Side-chain replacements in a nanobody against an S4 domain protein

The target was an RNA-binding S4 domain-containing protein from Erythrobacteraceae.

Target sequence: MSADALETIRLDRLLVYLRFARTRSVARAMIESHCLRRNAKRVMRTSENVAVGDVLTLMVGNDVRVVEVLSIPERRASPALAKSHYRELDPRG

Starting nanobody, numbered sequentially along the chain: QVQLQESGGGLVQPGGSLRLSCAASGFTISDYFMSWVRQAPGEGREWVSFIFSDDGSTYYADSVKGRFTIARDNVKNTLYLLMDSLKSDDTAVYYCAKIGGRSRRDAGIYWGQGTQVTVSS

This is the structural model for those sequences.
């Protein structure tokens, strides 16, 4: 919890880099709907910082996705590479 | 150790009601992201409902919205799913889940053995 060494990224940027949103504008709209959670707390600001190990709850249409951030990409990743940066928390294990 | 024990499932007719319970031990449910998940035979898993620790807000899958209610009793450390107007499509094993947090010790999903709900005419 000492934050000195922890790398973080803005949630709106991360959503784009991980391909949950196509653009920063879409990512901001998703966050401003106030349906997203980080570690079970509602995200109120597009500037919310996300660190490795954080759990995001994403409401995309009729789907709910729960993902743990494994690493922070430096840019928008290809679909396959994006999946390497997070683990979807599958209810079955 | 974290333990979750689901109960309250059974056989009901369409239109019927059930209350599922999830007794939790090893942690305080009001501190965590809690959920109900179901899996129908031959199908993938479906998130049914969520309750969040910070403000107690709730979310429901569109398939159950208006019919199901998630609730918690912090004194009994128990999570509930109140199911009304049950349909055959609700037939599934229902699991209670504790969603891990930020720390490595809290990572992952913790859930129990499940309780069977069968809606049959």
């Amino acid at each position: 919890m000492s934050a000195d060494a922890l790398e973080t990224i803005r949630l709106d940027r991360l959503l784009v880099y991980l391909r949950f949103a196509r653009t920063r504008s879409v990512a901001r709209a998703m966050i401003e709907s106030h349906c997203l959670r980080r570690n079970a707390k509602r995200v109120m600001r597009t500037s919310e910082n996300v660190a490795v190990g954080d759990v995001l709850t994403l409401m995309v249409g009729n789907d709910v996705r729960v993902v743990e951030v494994l690493s922070i990409p430096e840019r928008r990743a290809s679909p396959a590479l994006a999946k390497s940066h997070y683990r979807e928390l599958d209810p079955r294990g | 150790q974290v333990q979750l024990q689901e109960s309250g499932g059974g056989l009901v007719q369409p239109g019927g009601s059930l209350r599922l319970s999830c007794a939790a031990s090893g942690f305080t449910i009001s501190d965590y992201f809690m959920s109900w998940v179901r899996q129908a035979p031959g199908e993938g898993r479906e998130w049914v409902s969520f309750i969040f620790s910070d403000d107690g807000s709730t979310y429901y899958a569109d398939s159950v919205k208006g019919r199901f209610t998630i609730a918690r009793d912090n004194v009994k450390n128990t999570l509930y799913l109140l199911m009304d107007s049950l349909k055959s499509d609700d037939t599934a094993v229902y699991y209670c889940a504790k969603i891990g947090g930020r720390s490595r010790r809290d990572a992952g999903i913790y859930w129990g053995q499940g309780t069977q709900v069968t809606v049959s005419s």

Every structure and effect on binding was computed rather than measured, with outcomes reflecting how a prediction model judged the interface.

The first variant carried D55W in the binder's CDR2. The aspartate had no assignable contacts, since the starting design could not be placed reliably on the target. In essence, the replacement reduced predicted binding. The variant could not be placed either, leaving the cause unknown, and the starting design remained the incumbent, or best design so far.

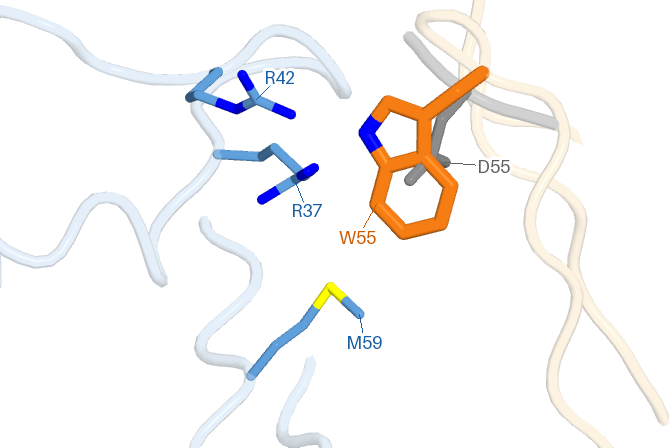
D55W near target R37, R42 and M59, with the old binder overlaid on the new pose, the old side chain gray, the new one orange and target residues blue. Only one of the repeated predictions is pictured each time, with dashes for its possible hydrogen bonds; the text follows the consensus of the predictions, so the two can differ.

The binder was next altered by F52L+D54S+S57G+R102D, in CDR2 and CDR3, again at residues without known partners. Its predicted grip was loosened. No dependable pose emerged, and no single replacement could be blamed.

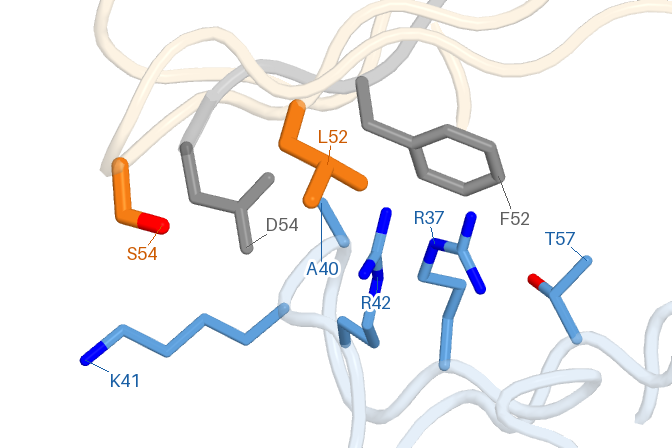
F52L and D54S near target R37, A40, K41, R42 and T57.

S57E+I109F changed a CDR2 serine and a CDR3 isoleucine, both of undefined contacts. With the pair in place, the target was predicted to be engaged better, and this variant became the incumbent. A definite pose appeared, in which E57 hydrogen-bonded to and lay against target H34, while F109 rested on target P91. Aromatic rings pair well with proline, but either replacement could have supplied the gain.

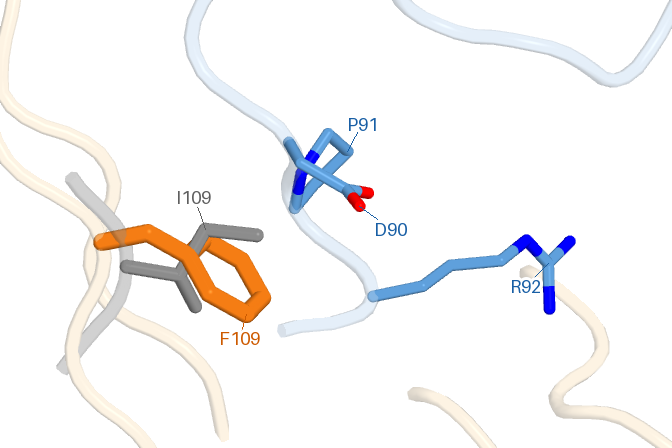
I109F beside target D90, P91 and R92.

R102V replaced a CDR3 arginine that leaned on target A40. The prediction was that, should it be adopted, the target would be held more weakly. The pose became uncertain, perhaps because this incumbent relied on a contact that the shorter valine could not maintain.

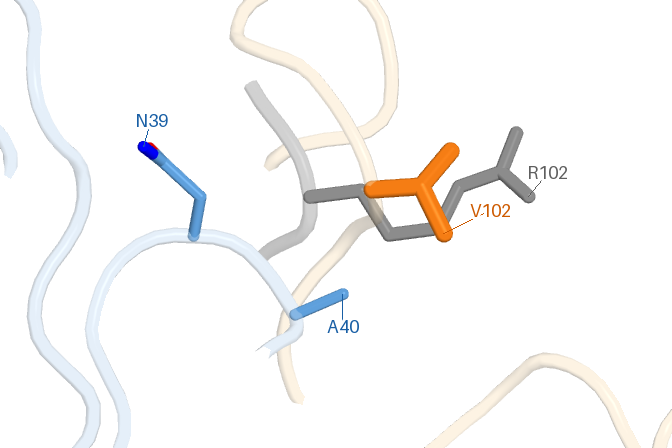
R102V beside target N39 and A40.

F109V removed the CDR3 ring that rested on target P91. Predicted binding was impaired, and the binder lost its settled position. A small branched side chain probably covered the proline less well than a flat ring.

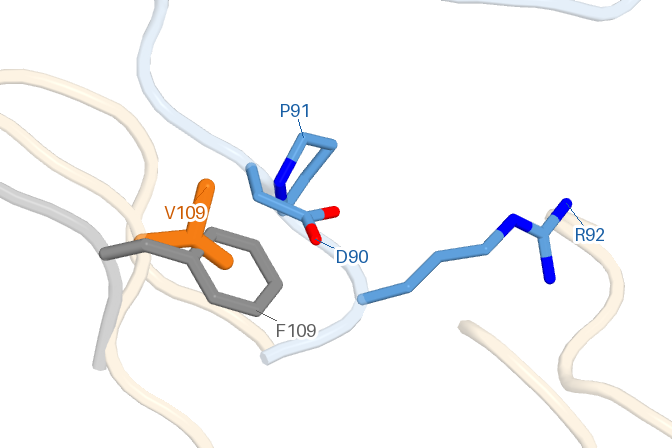
F109V beside target D90, P91 and R92.

D55W was tried again, now that the CDR2 aspartate formed a salt bridge with target R37. Its computed effect was to weaken binding. No trustworthy pose remained, plausibly because a bulky, neutral indole could not replace the carboxylate as the arginine's partner.

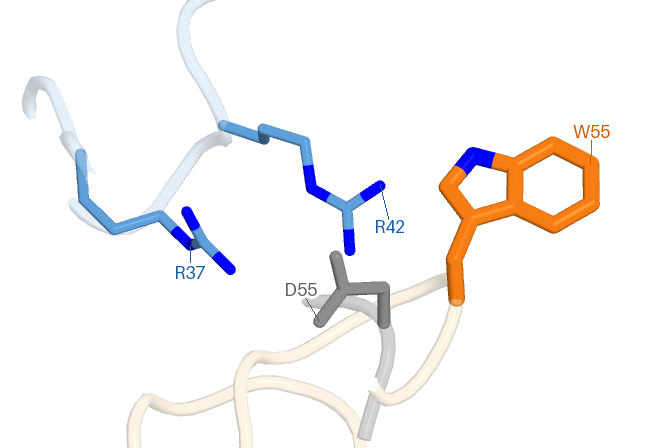
D55W beside target R37 and R42.

F33N exchanged a CDR1 phenylalanine, packed against target T57 and V64, for a small amide. It boosted predicted binding and was carried forward. The pose shifted, and N33 hydrogen-bonded to the backbone of target N39. In the binder's framework, R45 met target P91 and bonded to its backbone, while W47 settled against target V66. Binder D54, R102 and R104 lost their packing against target R37, A40 and E68, respectively. The benefit may have come as much from this reseating as from the amide's bond.

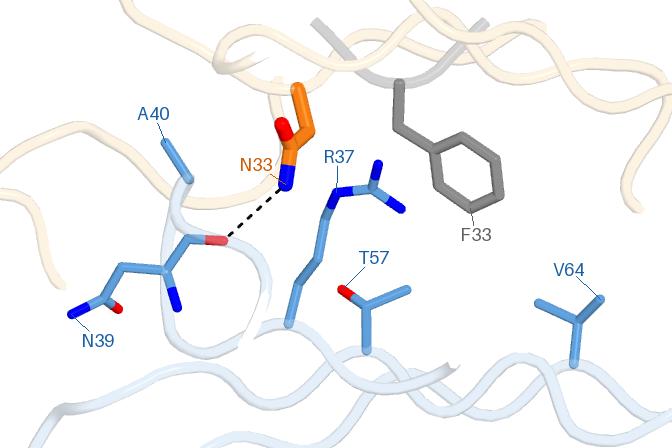
F33N among target R37, N39, A40, T57 and V64.

G101I altered a CDR3 glycine whose backbone hydrogen-bonded to that of target A40. The modelled grip stayed about as it was, and the incumbent was retained. I101 lay against target N39, but binder W47 parted from target L89, and binder F109 from target V66 and R87. Gains and losses apparently cancelled.

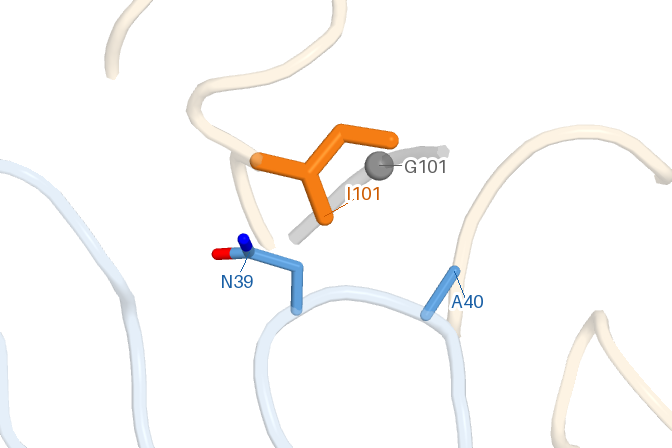
G101I beside target N39 and A40.

F52V shortened a CDR2 residue lying against target R37 and M59. With valine in place, predicted engagement was far worse than the incumbent's, and no clear pose survived. The broad ring had probably covered both long target side chains in a way valine could not.

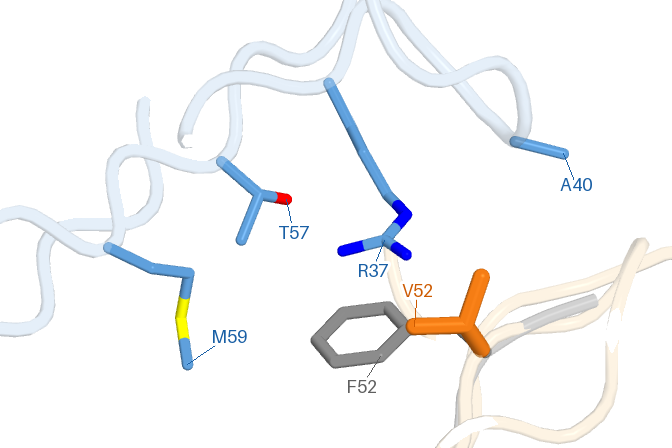
F52V among target R37, A40, T57 and M59.

F50V made the same exchange at the CDR2 ring touching target V64 and V66. Were it adopted, the target would be expected to be held far more weakly. The binder could no longer be placed with confidence, suggesting that these strand valines needed a large hydrophobic partner.

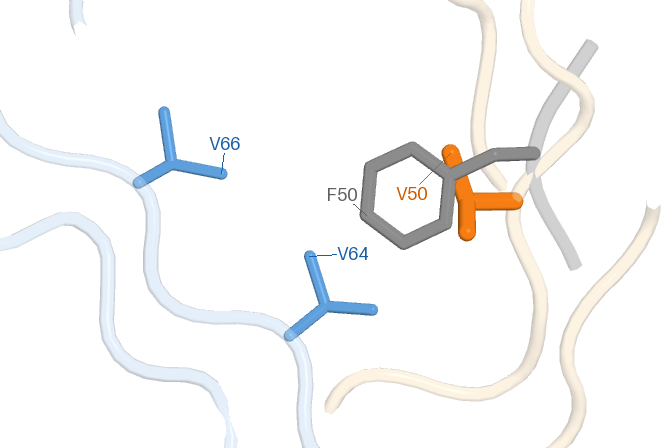
F50V beside target V64 and V66.

N33Y+F52N replaced both the amide bonded to the backbone of target N39 and the ring against target R37 and M59. Predicted binding was severely impaired, and the pose was unresolved. Loss of the hydrogen bond, the nonpolar packing or both could have been responsible.

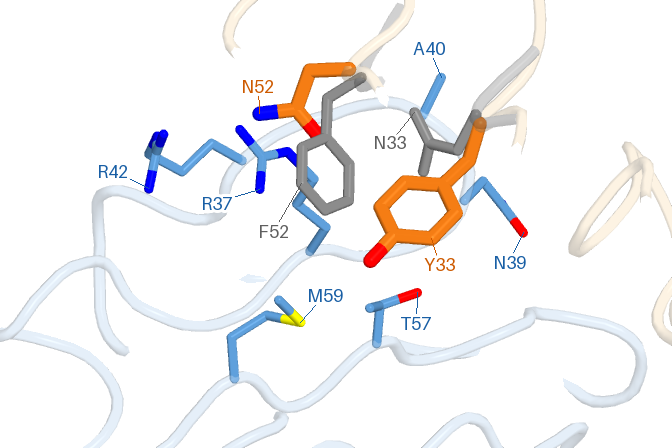
N33Y+F52N among target R37, N39, T57 and M59.

G100A added a methyl group to a CDR3 glycine that only grazed target N39 and V55. Its effect was to strengthen predicted binding, and the variant became the incumbent. A100 packed against both residues, presumably filling a small gap, and may also have stiffened the loop.

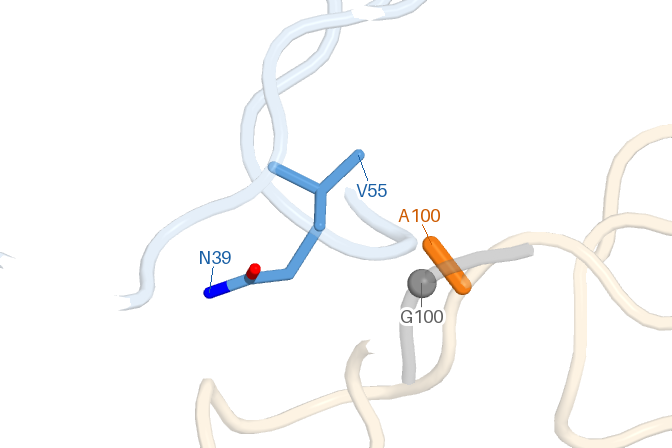
G100A beside target N39 and V55.

F52L put leucine in place of the CDR2 ring covering target R37 and M59. It reduced predicted binding sharply and left no reliable pose. As with valine, hydrophobic character alone seemed insufficient without the ring's size and flatness.

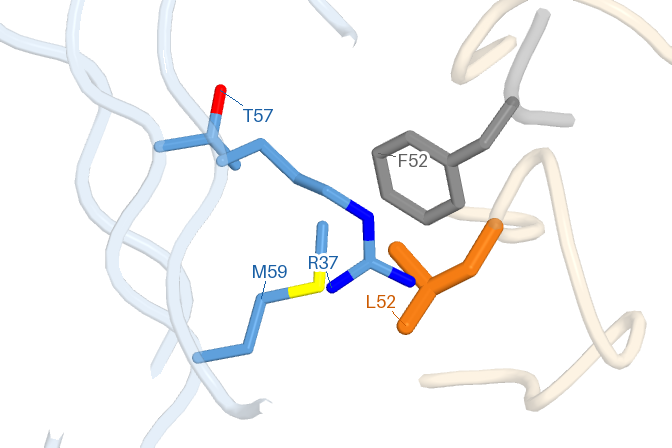
F52L among target R37, T57 and M59.

The binder was then altered by E57S+R105L. In CDR2, E57 by now formed salt bridges with target R37 and R42, whereas R105 in CDR3 had no lasting partner. The predicted grip was about unchanged, so the incumbent stayed. S57 hydrogen-bonded to both arginines, apparently making up for the lost charge, and L105 found no stable contact.

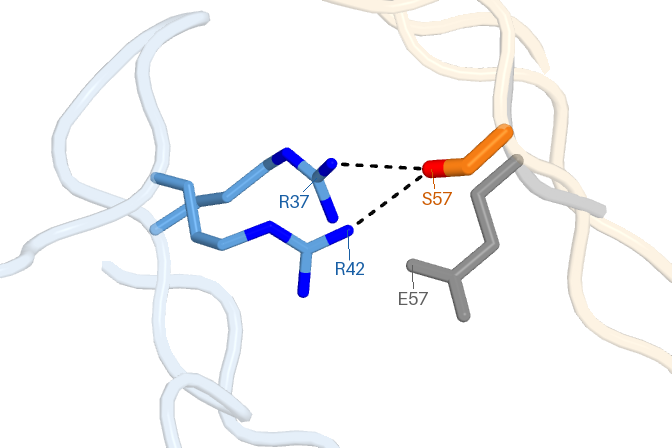
E57S beside target R37 and R42.

E57S+S103N+R105L+A107G joined that pair to two CDR3 replacements, at a serine that brushed target N39 and an alanine that skimmed target G53 and V55. With all four in place, the target was predicted to be engaged better, and all were carried forward. S57 again bonded to both arginines, and L105 now reached target V55, while N103 and G107 made no persistent contact. Since the pair alone had been neutral, one or both additions may have let the loop bring the leucine against the valine.

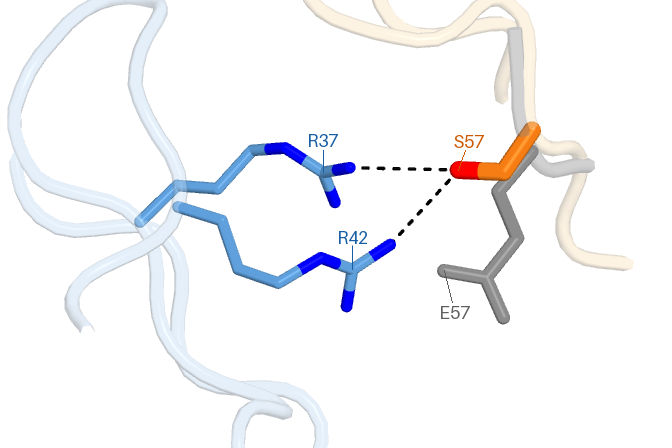
E57S, one of the four replacements, beside target R37 and R42.

S53K lengthened a CDR2 serine in faint contact with target A40. The model indicated that, should it be adopted, the target would be held far more weakly. K53 packed against A40, binder R102 gained a backbone hydrogen bond with target N39 and a salt bridge with target D54, and binder R104 paired with target E68. However, binder N33 lost its bond to target N39, and binder A100 left target N39 and V55. The new ion pairs seemed poor compensation for that close fit.

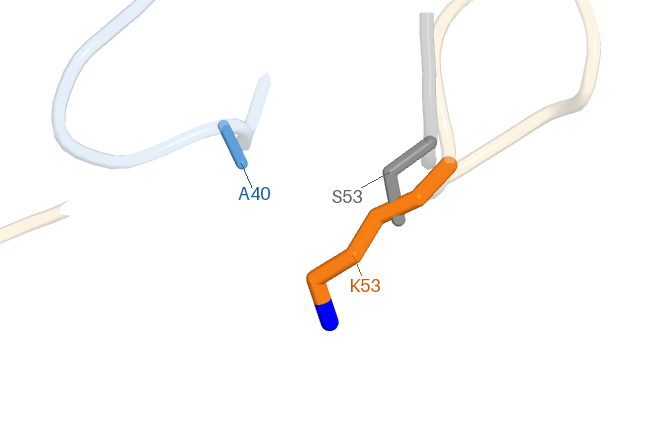
S53K beside target A40.

R102V was revisited, with the CDR3 arginine now only glancing off target N39 and A40. Predicted binding was improved, and the replacement was kept. V102 touched those residues just as lightly, so its own contacts did not explain the gain, although binder F50 newly reached target M59. The contrast with the earlier attempt may have arisen because the arginine had since lost its packing role.

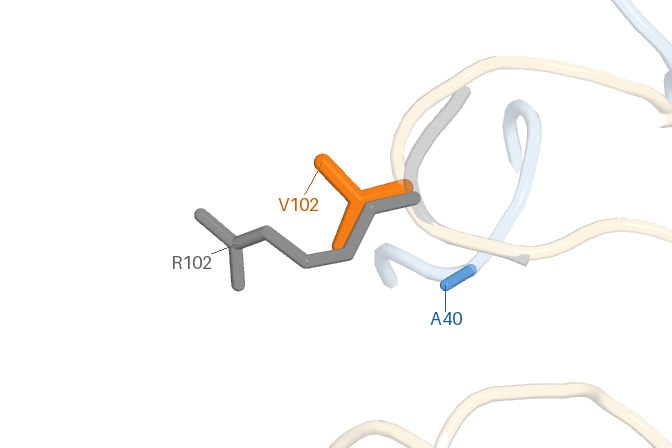
R102V beside target A40.

This last variant was the best overall, with a confidently modelled interface and far better predicted binding than the start. It carried F33N+G100A+R102V+S103N+R105L+A107G+I109F, position 57 having returned to serine.

Final sequence: QVQLQESGGGLVQPGGSLRLSCAASGFTISDYNMSWVRQAPGEGREWVSFIFSDDGSTYYADSVKGRFTIARDNVKNTLYLLMDSLKSDDTAVYYCAKIAGVNRLDGGFYWGQGTQVTVSS

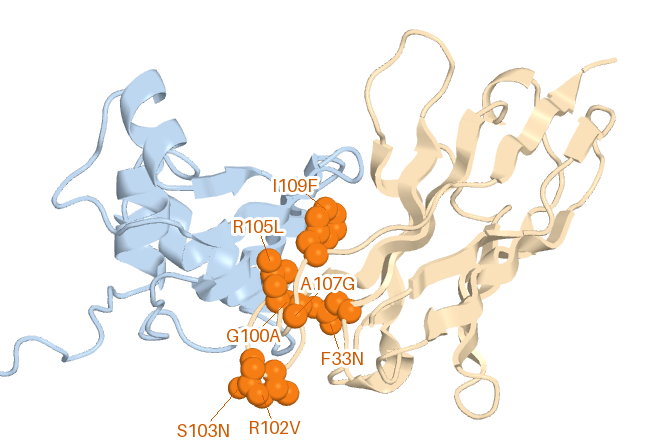
The final complex, with the target pale blue, the binder pale orange and side chains that differ from the start as orange spheres.

The predictions favored an aromatic core, with binder W47, F50, F52 and Y59 together covering target M59, V64 and V66, and binder F109 joining framework V37, R45 and W111 around target P91. Target R37 and R42 were best met by acidic or hydrogen-bonding groups, supplied by binder D54, D55 and either serine or glutamate at 57. Near target N39 and V55, the preference was for an amide at binder position 33, a methyl at 100 and, in the altered loop, leucine at 105, while binder R104 paired with target D54.

The changes to avoid were smaller aliphatic residues in place of the rings at binder positions 50, 52 and 109, tryptophan at 55, and lysine at 53. Valine at 102 was favored only in the later setting, where the arginine no longer packed against the target.